User: The target is a phosphate ABC transporter substrate-binding protein from Methylomonas: MLWLDTGTAQPRIAVIVHPDSSFTDLSQKQVVDIYMGRLLSLPNNHIPLPLDQQGGSPLREHFYETLTEKPLAQINAYWARLMFSGRATPPRMLPDSFSVLQAVSQNRDAIGYVEEDKVTAAVRVLFYIE
The starting nanobody, numbered sequentially like the target, is: QVQLQESGGGLVQPGGSLRLSCAASGFTSSSYSMNWVRQAPGEGREWVSSIYSGSGNTYYADSVKGRFTIARDNVKNTLYLLMDSLKSDDTAVYYCARAPRIIWVGRPLEISWGQGTQVTVSS

Computed backbone of the complex, before any changes:
Amino acid sequence: MLWLDTGTAQPRIAVIVHPDSSFTDLSQKQVVDIYMGRLLSLPNNHIPLPLDQQGGSPLREHFYETLTEKPLAQINAYWARLMFSGRATPPRMLPDSFSVLQAVSQNRDAIGYVEEDKVTAAVRVLFYIE
Amino acid sequence: QVQLQESGGGLVQPGGSLRLSCAASGFTSSSYSMNWVRQAPGEGREWVSSIYSGSGNTYYADSVKGRFTIARDNVKNTLYLLMDSLKSDDTAVYYCARAPRIIWVGRPLEISWGQGTQVTVSS
Repeated sequence: MLWLDTGTAQPRIAVIVHPDSSFTDLSQKQVVDIYMGRLLSLPNNHIPLPLDQQGGSPLREHFYETLTEKPLAQINAYWARLMFSGRATPPRMLPDSFSVLQAVSQNRDAIGYVEEDKVTAAVRVLFYIE
Repeated sequence: QVQLQESGGGLVQPGGSLRLSCAASGFTSSSYSMNWVRQAPGEGREWVSSIYSGSGNTYYADSVKGRFTIARDNVKNTLYLLMDSLKSDDTAVYYCARAPRIIWVGRPLEISWGQGTQVTVSS
């Protein structure tokens, strides 16, 4: 059928940044490390601001499980441990994709994720999660 | 490390049947769209069949529709291609391919390939 066409009828997740974003040439490992609190600054002293969906969101589950290749329960346990020890601050949780879009459009250091069909010209897509 | 290992190829007469296997390791194959792609001597790669992640919907090239069946065994983490009514035009190296789940804007599409297995249909 659609050789090399990974765009199915299923909605994708768009990982988004500000159009004039501080982020350049990120790798998957760097995005994982940003969201897992292991990468706290980028070259040129830019401080990433990772934004998160609500804890019960199927979008959040798909995002973390695809990005990290680990079950969401393991991700939640990881953050519970780090927050308790004071070693890292988890990504800022926002109530919905509209709020994520607003925050990303207003902050050059923000990175977030939303449903592909909610992307607007106010943001730039780094990558999609199928 | 992601690995795909094809097997089951061989020499078969026209009208015969073969089953190809693709053993996957280093990832859960049901989480990805998986593909069979073939390449005849001196030709480009030709898509044969896909099985999509989640739904498990299957798709086939017109040239093989009705004769080939793609299947997946999630317990064995193995992809299959069941080939019936084989023709000389089916002679090719058959590759298993994993479509990526992360698609970077402005970067090459990262497909994982097996090494291939030769299928030869000859009298």
Where do they meet?

Reply: Binder CDR3 residues R101, I103 and V105 pair backbone to backbone with target E130, Y128 and L126, along a strand and just beyond it. Target W3 nestles against binder N35, V37, W47, A97, I111 and W113, while target L4 meets binder L109 and I111. All structures and outcomes here are computed predictions, untested by experiment.

User: What does Y32R do in CDR1?

Reply: It ranks better than the start and becomes the incumbent, the design on which further variants are built. Y32 only grazes target E69, and R32 has no stable partner. The pose shifts: binder Y52 gains a hydrogen bond to target E130, and binder A99 meets target L4, though some other packing is lost. The benefit may therefore be indirect.

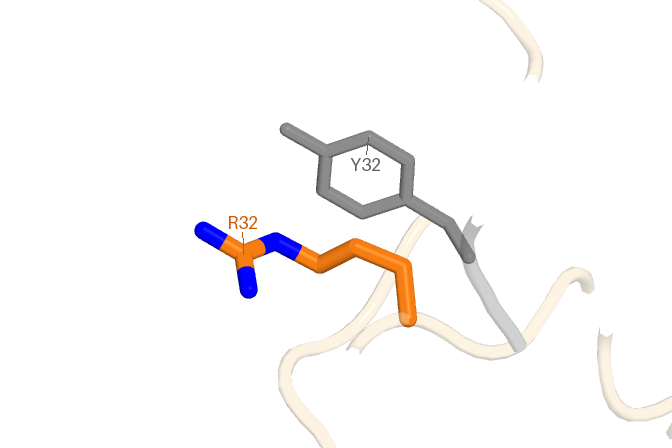
Y32R is shown with the old binder overlaid on the new pose, old side chain gray and new orange, with no target residue (blue in close-ups) near enough to draw. Dashes in these pictures mark polar contacts in a single prediction; the text follows the consensus of the predictions, so the two can differ.

User: And N57P in CDR2?

Reply: It is expected to hurt, so N57 stays. Neither side chain holds a target contact. Binder Y52 switches its hydrogen bond from target E130 to T6, and binder I102 leaves target L67. Proline restricts the backbone, which may alter how CDR2 sits.

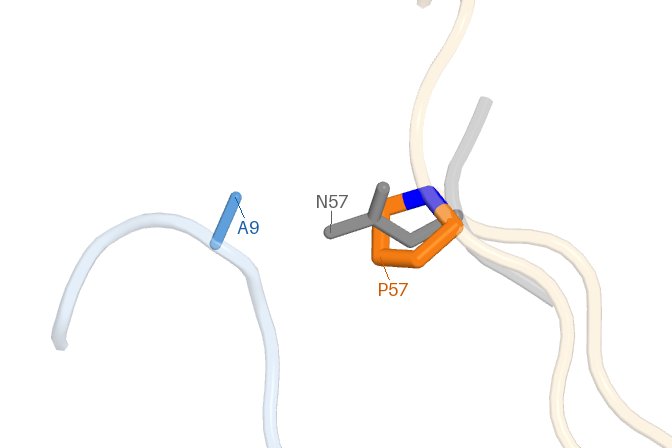
N57P is shown near target A9, with the old binder overlaid on the new pose.

User: How does S31G/I103V/V105P fare, across CDR1 and CDR3?

Reply: It ranks far worse, and no reliable pose emerges. In the incumbent, S31 hydrogen-bonds to target E69, while I103 and V105 pair with the target strand. Proline lacks the amide hydrogen used in strand pairing, making V105P a plausible culprit, but the replacements cannot be separated.

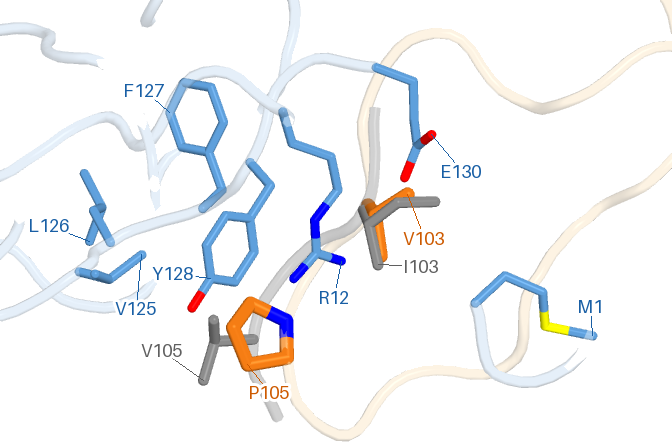
I103V and V105P are shown with target M1, R12, V125, L126, F127, Y128 and E130.

User: What about A99R in CDR3?

Reply: This is a better predicted binder and the new incumbent. A99 touches target L4, whereas R99 lies against target W3 and forms a salt bridge with E130. Its long, positively charged side chain seems suited to linking these parts of the site. The pose shifts too, bringing binder F27 and S30 against target E69.

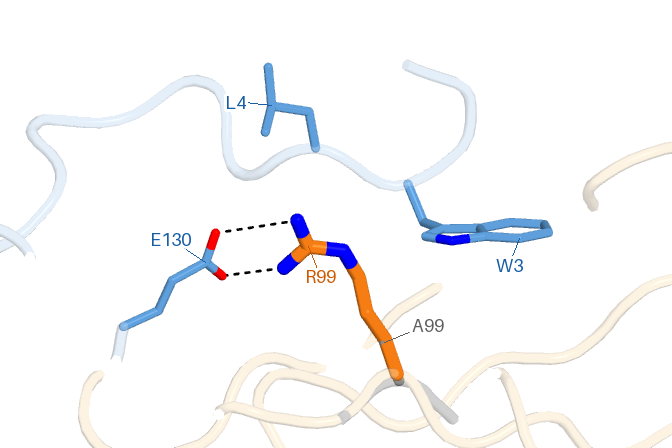
A99R is shown with target W3, L4 and E130.

User: What happens with S31T in CDR1?

Reply: It is expected to help and is carried forward. In this background, neither serine nor threonine keeps a target contact. Nearby, binder T28 takes over from F27 against target E69 and hydrogen-bonds to it, so the branched threonine may act by adjusting the loop.

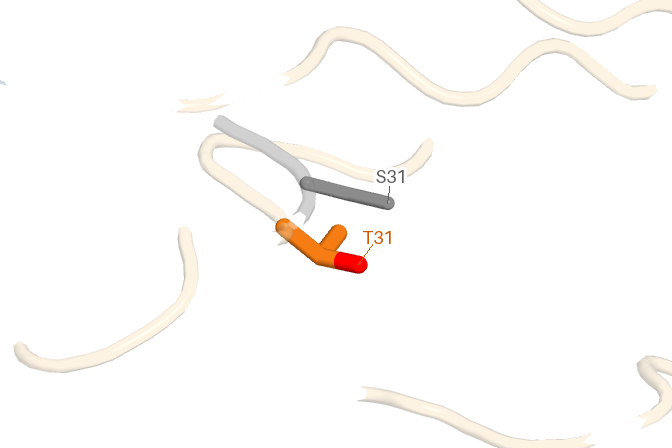
S31T is shown with no target residue close enough to draw.

User: And A97Y/R99N/I103L, all in CDR3?

Reply: The combination is predicted to be very damaging. N99 loses the arginine's salt bridge to target E130 and its packing against W3. Y97 only brushes target M1 and W3, and L103 preserves the isoleucine's contacts. Losing R99 is the most visible explanation, although the other replacements may contribute.

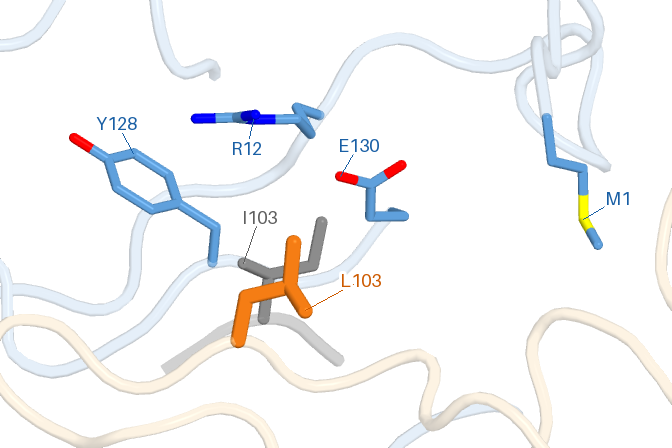
I103L is shown with target M1, R12, Y128 and E130.

User: What does E110P do in CDR3?

Reply: It ranks worse, leaving the incumbent in place. Neither residue engages the target steadily, yet binder T28 and S29 lose their hydrogen bonds to target E69 and E65. Any effect on these CDR1 contacts is presumably indirect.

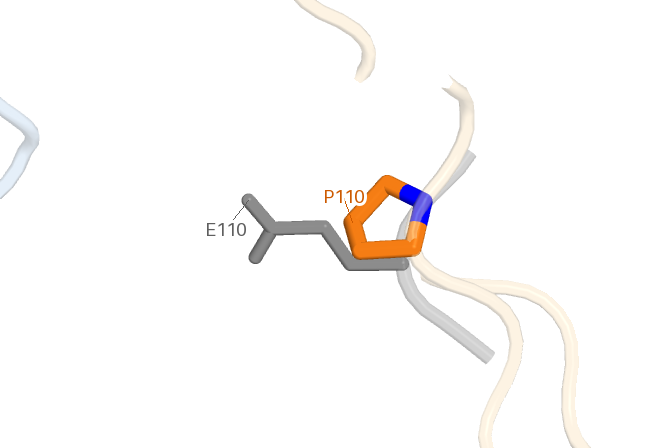
E110P is shown with no target residue within drawing range.

User: How about R32Y/N57P/E110P, with a replacement in each CDR?

Reply: Together they are predicted to be advantageous, and all enter the incumbent. R32, which by now has a salt bridge to target E130, gives way to a tyrosine that skims E69. P57 hardly reaches target A9, and P110 has no steady partner. The T28 and S29 hydrogen bonds go, but binder S33 and Y52 settle against target G7, and Y52 hydrogen-bonds to the backbone of target T6.

This closer fit to the target's N-terminal loop may outweigh the losses. Each proline ranks worse alone, and arginine beats tyrosine in the starting design, so their effects appear to depend on context.

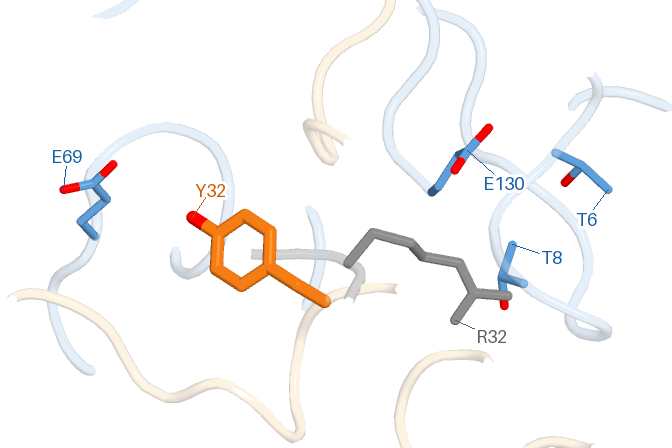
R32Y is shown with target T6, T8, E69 and E130.

User: What of Y52K/A97Y/R101V, in CDR2 and CDR3?

Reply: That variant is a poorer predicted binder. Y52 lies along target T6, G7 and T8, whereas K52 merely grazes E130 in a shifted pose. V101 keeps the backbone bond to target E130 but loses T66, and Y97 gains packing against target W3. Removing the aromatic ring from the target loop may be costly, though that change is not isolated.

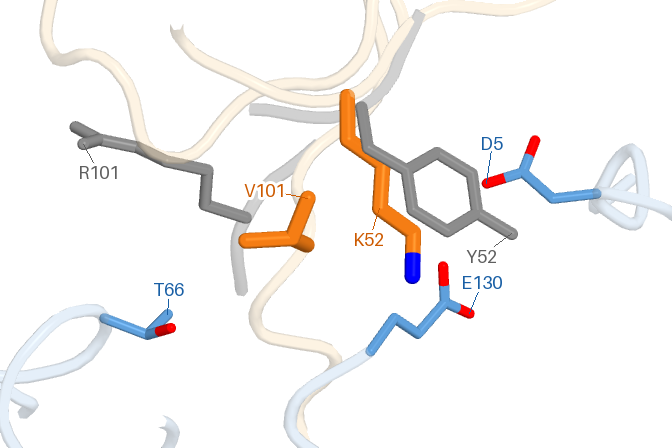
Y52K and R101V are shown with target D5, T66 and E130, with the old binder overlaid on the new pose.

User: And I103L/V105I/R107P in CDR3?

Reply: It is expected to hurt badly, and the binder cannot be placed with confidence. In the incumbent, I103 and V105 pair with target Y128 and L126, and R107 hydrogen-bonds to the backbone of target L26. Altered side-chain shapes could crowd the pairing, or proline could distort the loop; the cause remains unresolved.

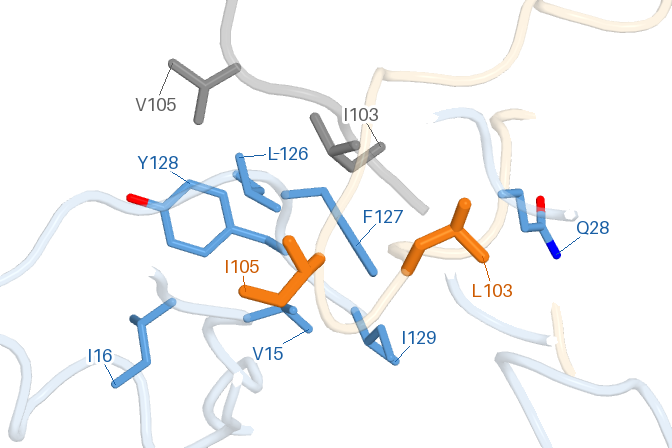
V105I and I103L are overlaid on the earlier design's pose, with target residues including Q28, L126, F127, Y128 and I129.

User: What does R101E do in CDR3?

Reply: It ranks far worse and adopts a different pose. R101 rests against target T66 and pairs with the backbone of E130, while E101 holds neither contact. Valine keeps that backbone bond in the earlier combination, which suggests that glutamate's negative charge is poorly suited to a spot beside target E130.

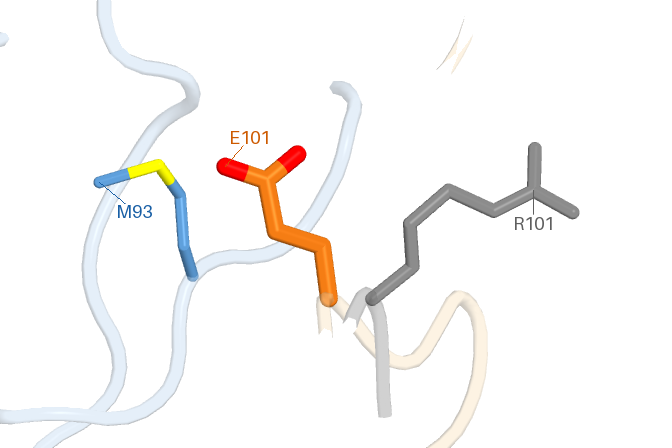
R101E is shown with target M93, with the old binder overlaid on the new pose.

User: How does L109E fare, further along CDR3?

Reply: It is predicted to be highly damaging. Leucine makes a hydrophobic contact with target L4 that glutamate does not maintain, probably because a charged group suits that greasy surface poorly. Binder S33 and Y52 also lose their packing against target G7.

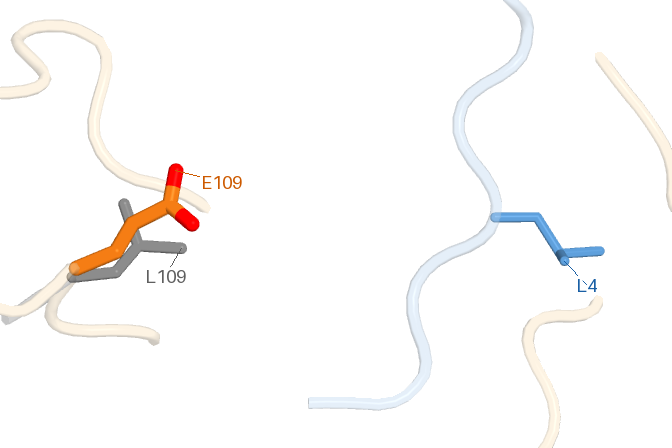
L109E is shown with target L4.

User: What about Y32F in CDR1?

Reply: Phenylalanine ranks worse. The tyrosine's faint contact with target E69 disappears, as does the backbone bond between binder S53 and target G7. The hydroxyl may help position the loops, but its sparse contacts do not establish why.

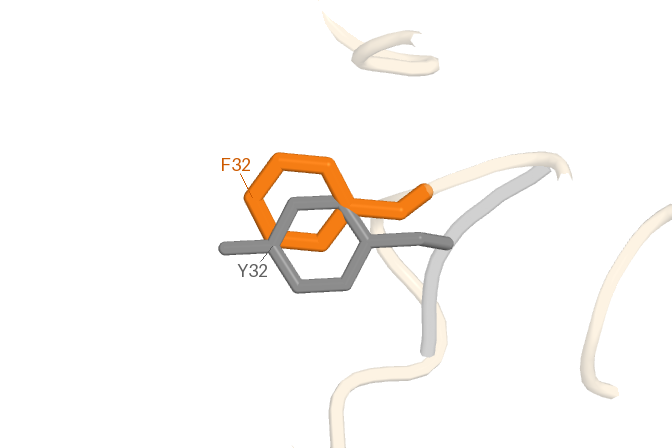
Y32F is shown with the old binder overlaid on the new pose and no target residue near enough to draw.

User: And N35D in CDR1?

Reply: The result is a much poorer predicted binder. Both residues sit against target W3, but binder S33 loses target G7 and binder Y52 loses target T6, despite a new hydrogen bond from binder R101 to target T66. Aspartate has nearly the same shape as asparagine, so the likely cost is burying a charge beside the tryptophan.

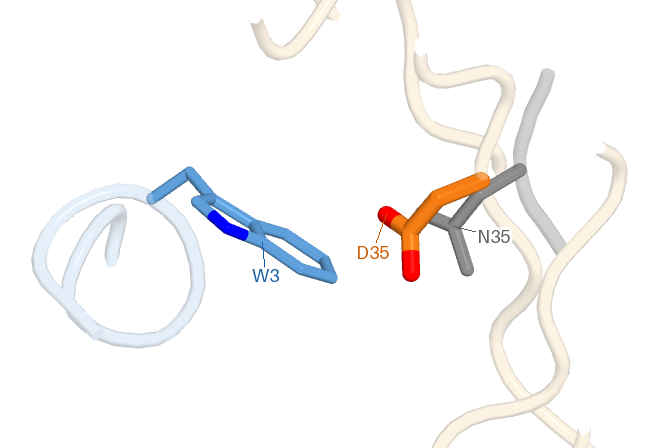
N35D is shown with target W3.

User: What happens with S33K in CDR1?

Reply: It is expected to hurt. Lysine trades serine's contact with target G7 for a salt bridge to D5, while binder Y52 and S53 lose their hydrogen bonds to target T6 and G7. The longer side chain seems to disturb more than its salt bridge repays.

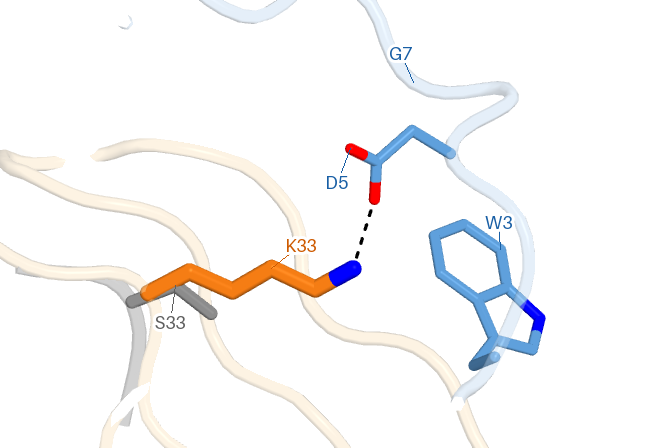
S33K is shown with target W3, D5 and G7.

User: How about S53L in CDR2?

Reply: It ranks worse, so the incumbent stands. S53 shares a backbone hydrogen bond with target G7, whereas L53 has no lasting contact. The pose shifts, adding CDR1 contacts with target E69 but parting binder S33 from target G7 and binder Y52 from target T6. Leucine's bulk may keep the backbones apart.

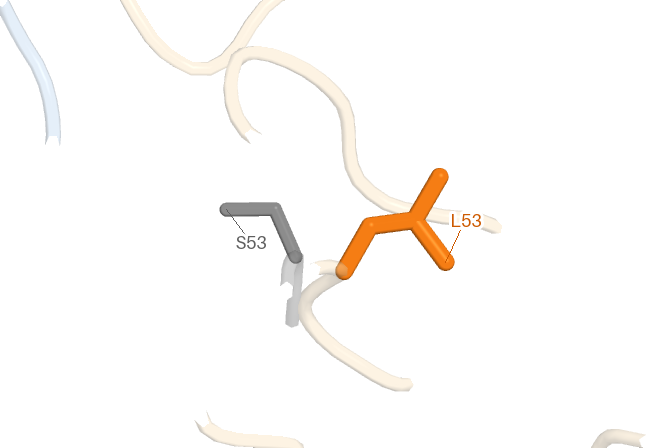
S53L is shown with the old binder overlaid on the new pose and no target residue close enough to draw.

User: Which design is best overall?

Reply: The one carrying S31T/N57P/A99R/E110P, with Y32 restored. It ranks far better than the start, and its interface is confidently predicted. Its sequence is: QVQLQESGGGLVQPGGSLRLSCAASGFTSSTYSMNWVRQAPGEGREWVSSIYSGSGPTYYADSVKGRFTIARDNVKNTLYLLMDSLKSDDTAVYYCARRPRIIWVGRPLPISWGQGTQVTVSS

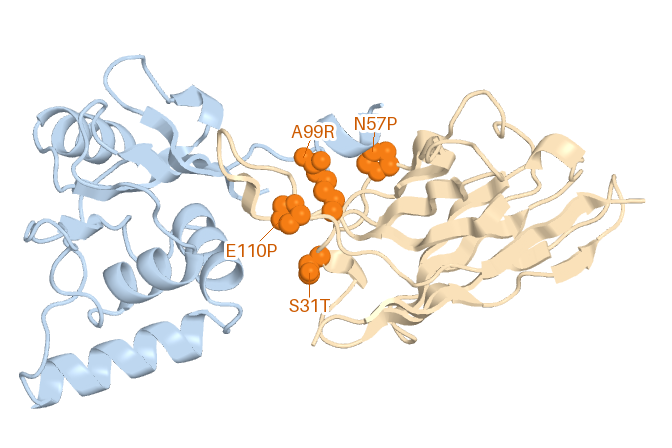
The final complex is shown with the target pale blue, the binder pale orange and side chains that differ from the start as orange spheres.

User: What does this target want from a binder?

Reply: The predictions favor a CDR3 that pairs with target L126, Y128 and E130 through V105, I103 and R101. Hydrophobic binder I102 and W104 cover target Q28 and F127, and binder R107 reaches the backbone of target L26. Arginine at binder position 99 links target E130 to the backbone of W3, L4 and D5.

They also favor uncharged surroundings for target W3, supplied by binder N35, V37, W47, I111 and W113, and hydrophobic binder L109 against target L4. The target loop from T6 to T8 appears to suit small residues at binder positions 33 and 53, with tyrosine at 52. Binder T31 and Y32 seem to help indirectly, and P57 and P110 are favored only in combination with R32Y.

The predictions argue against negative charge at binder positions 35, 101 and 109, and against bulk at 33 and 53. Proline at 105 or 107 is also suspect, though that evidence comes only from combined replacements.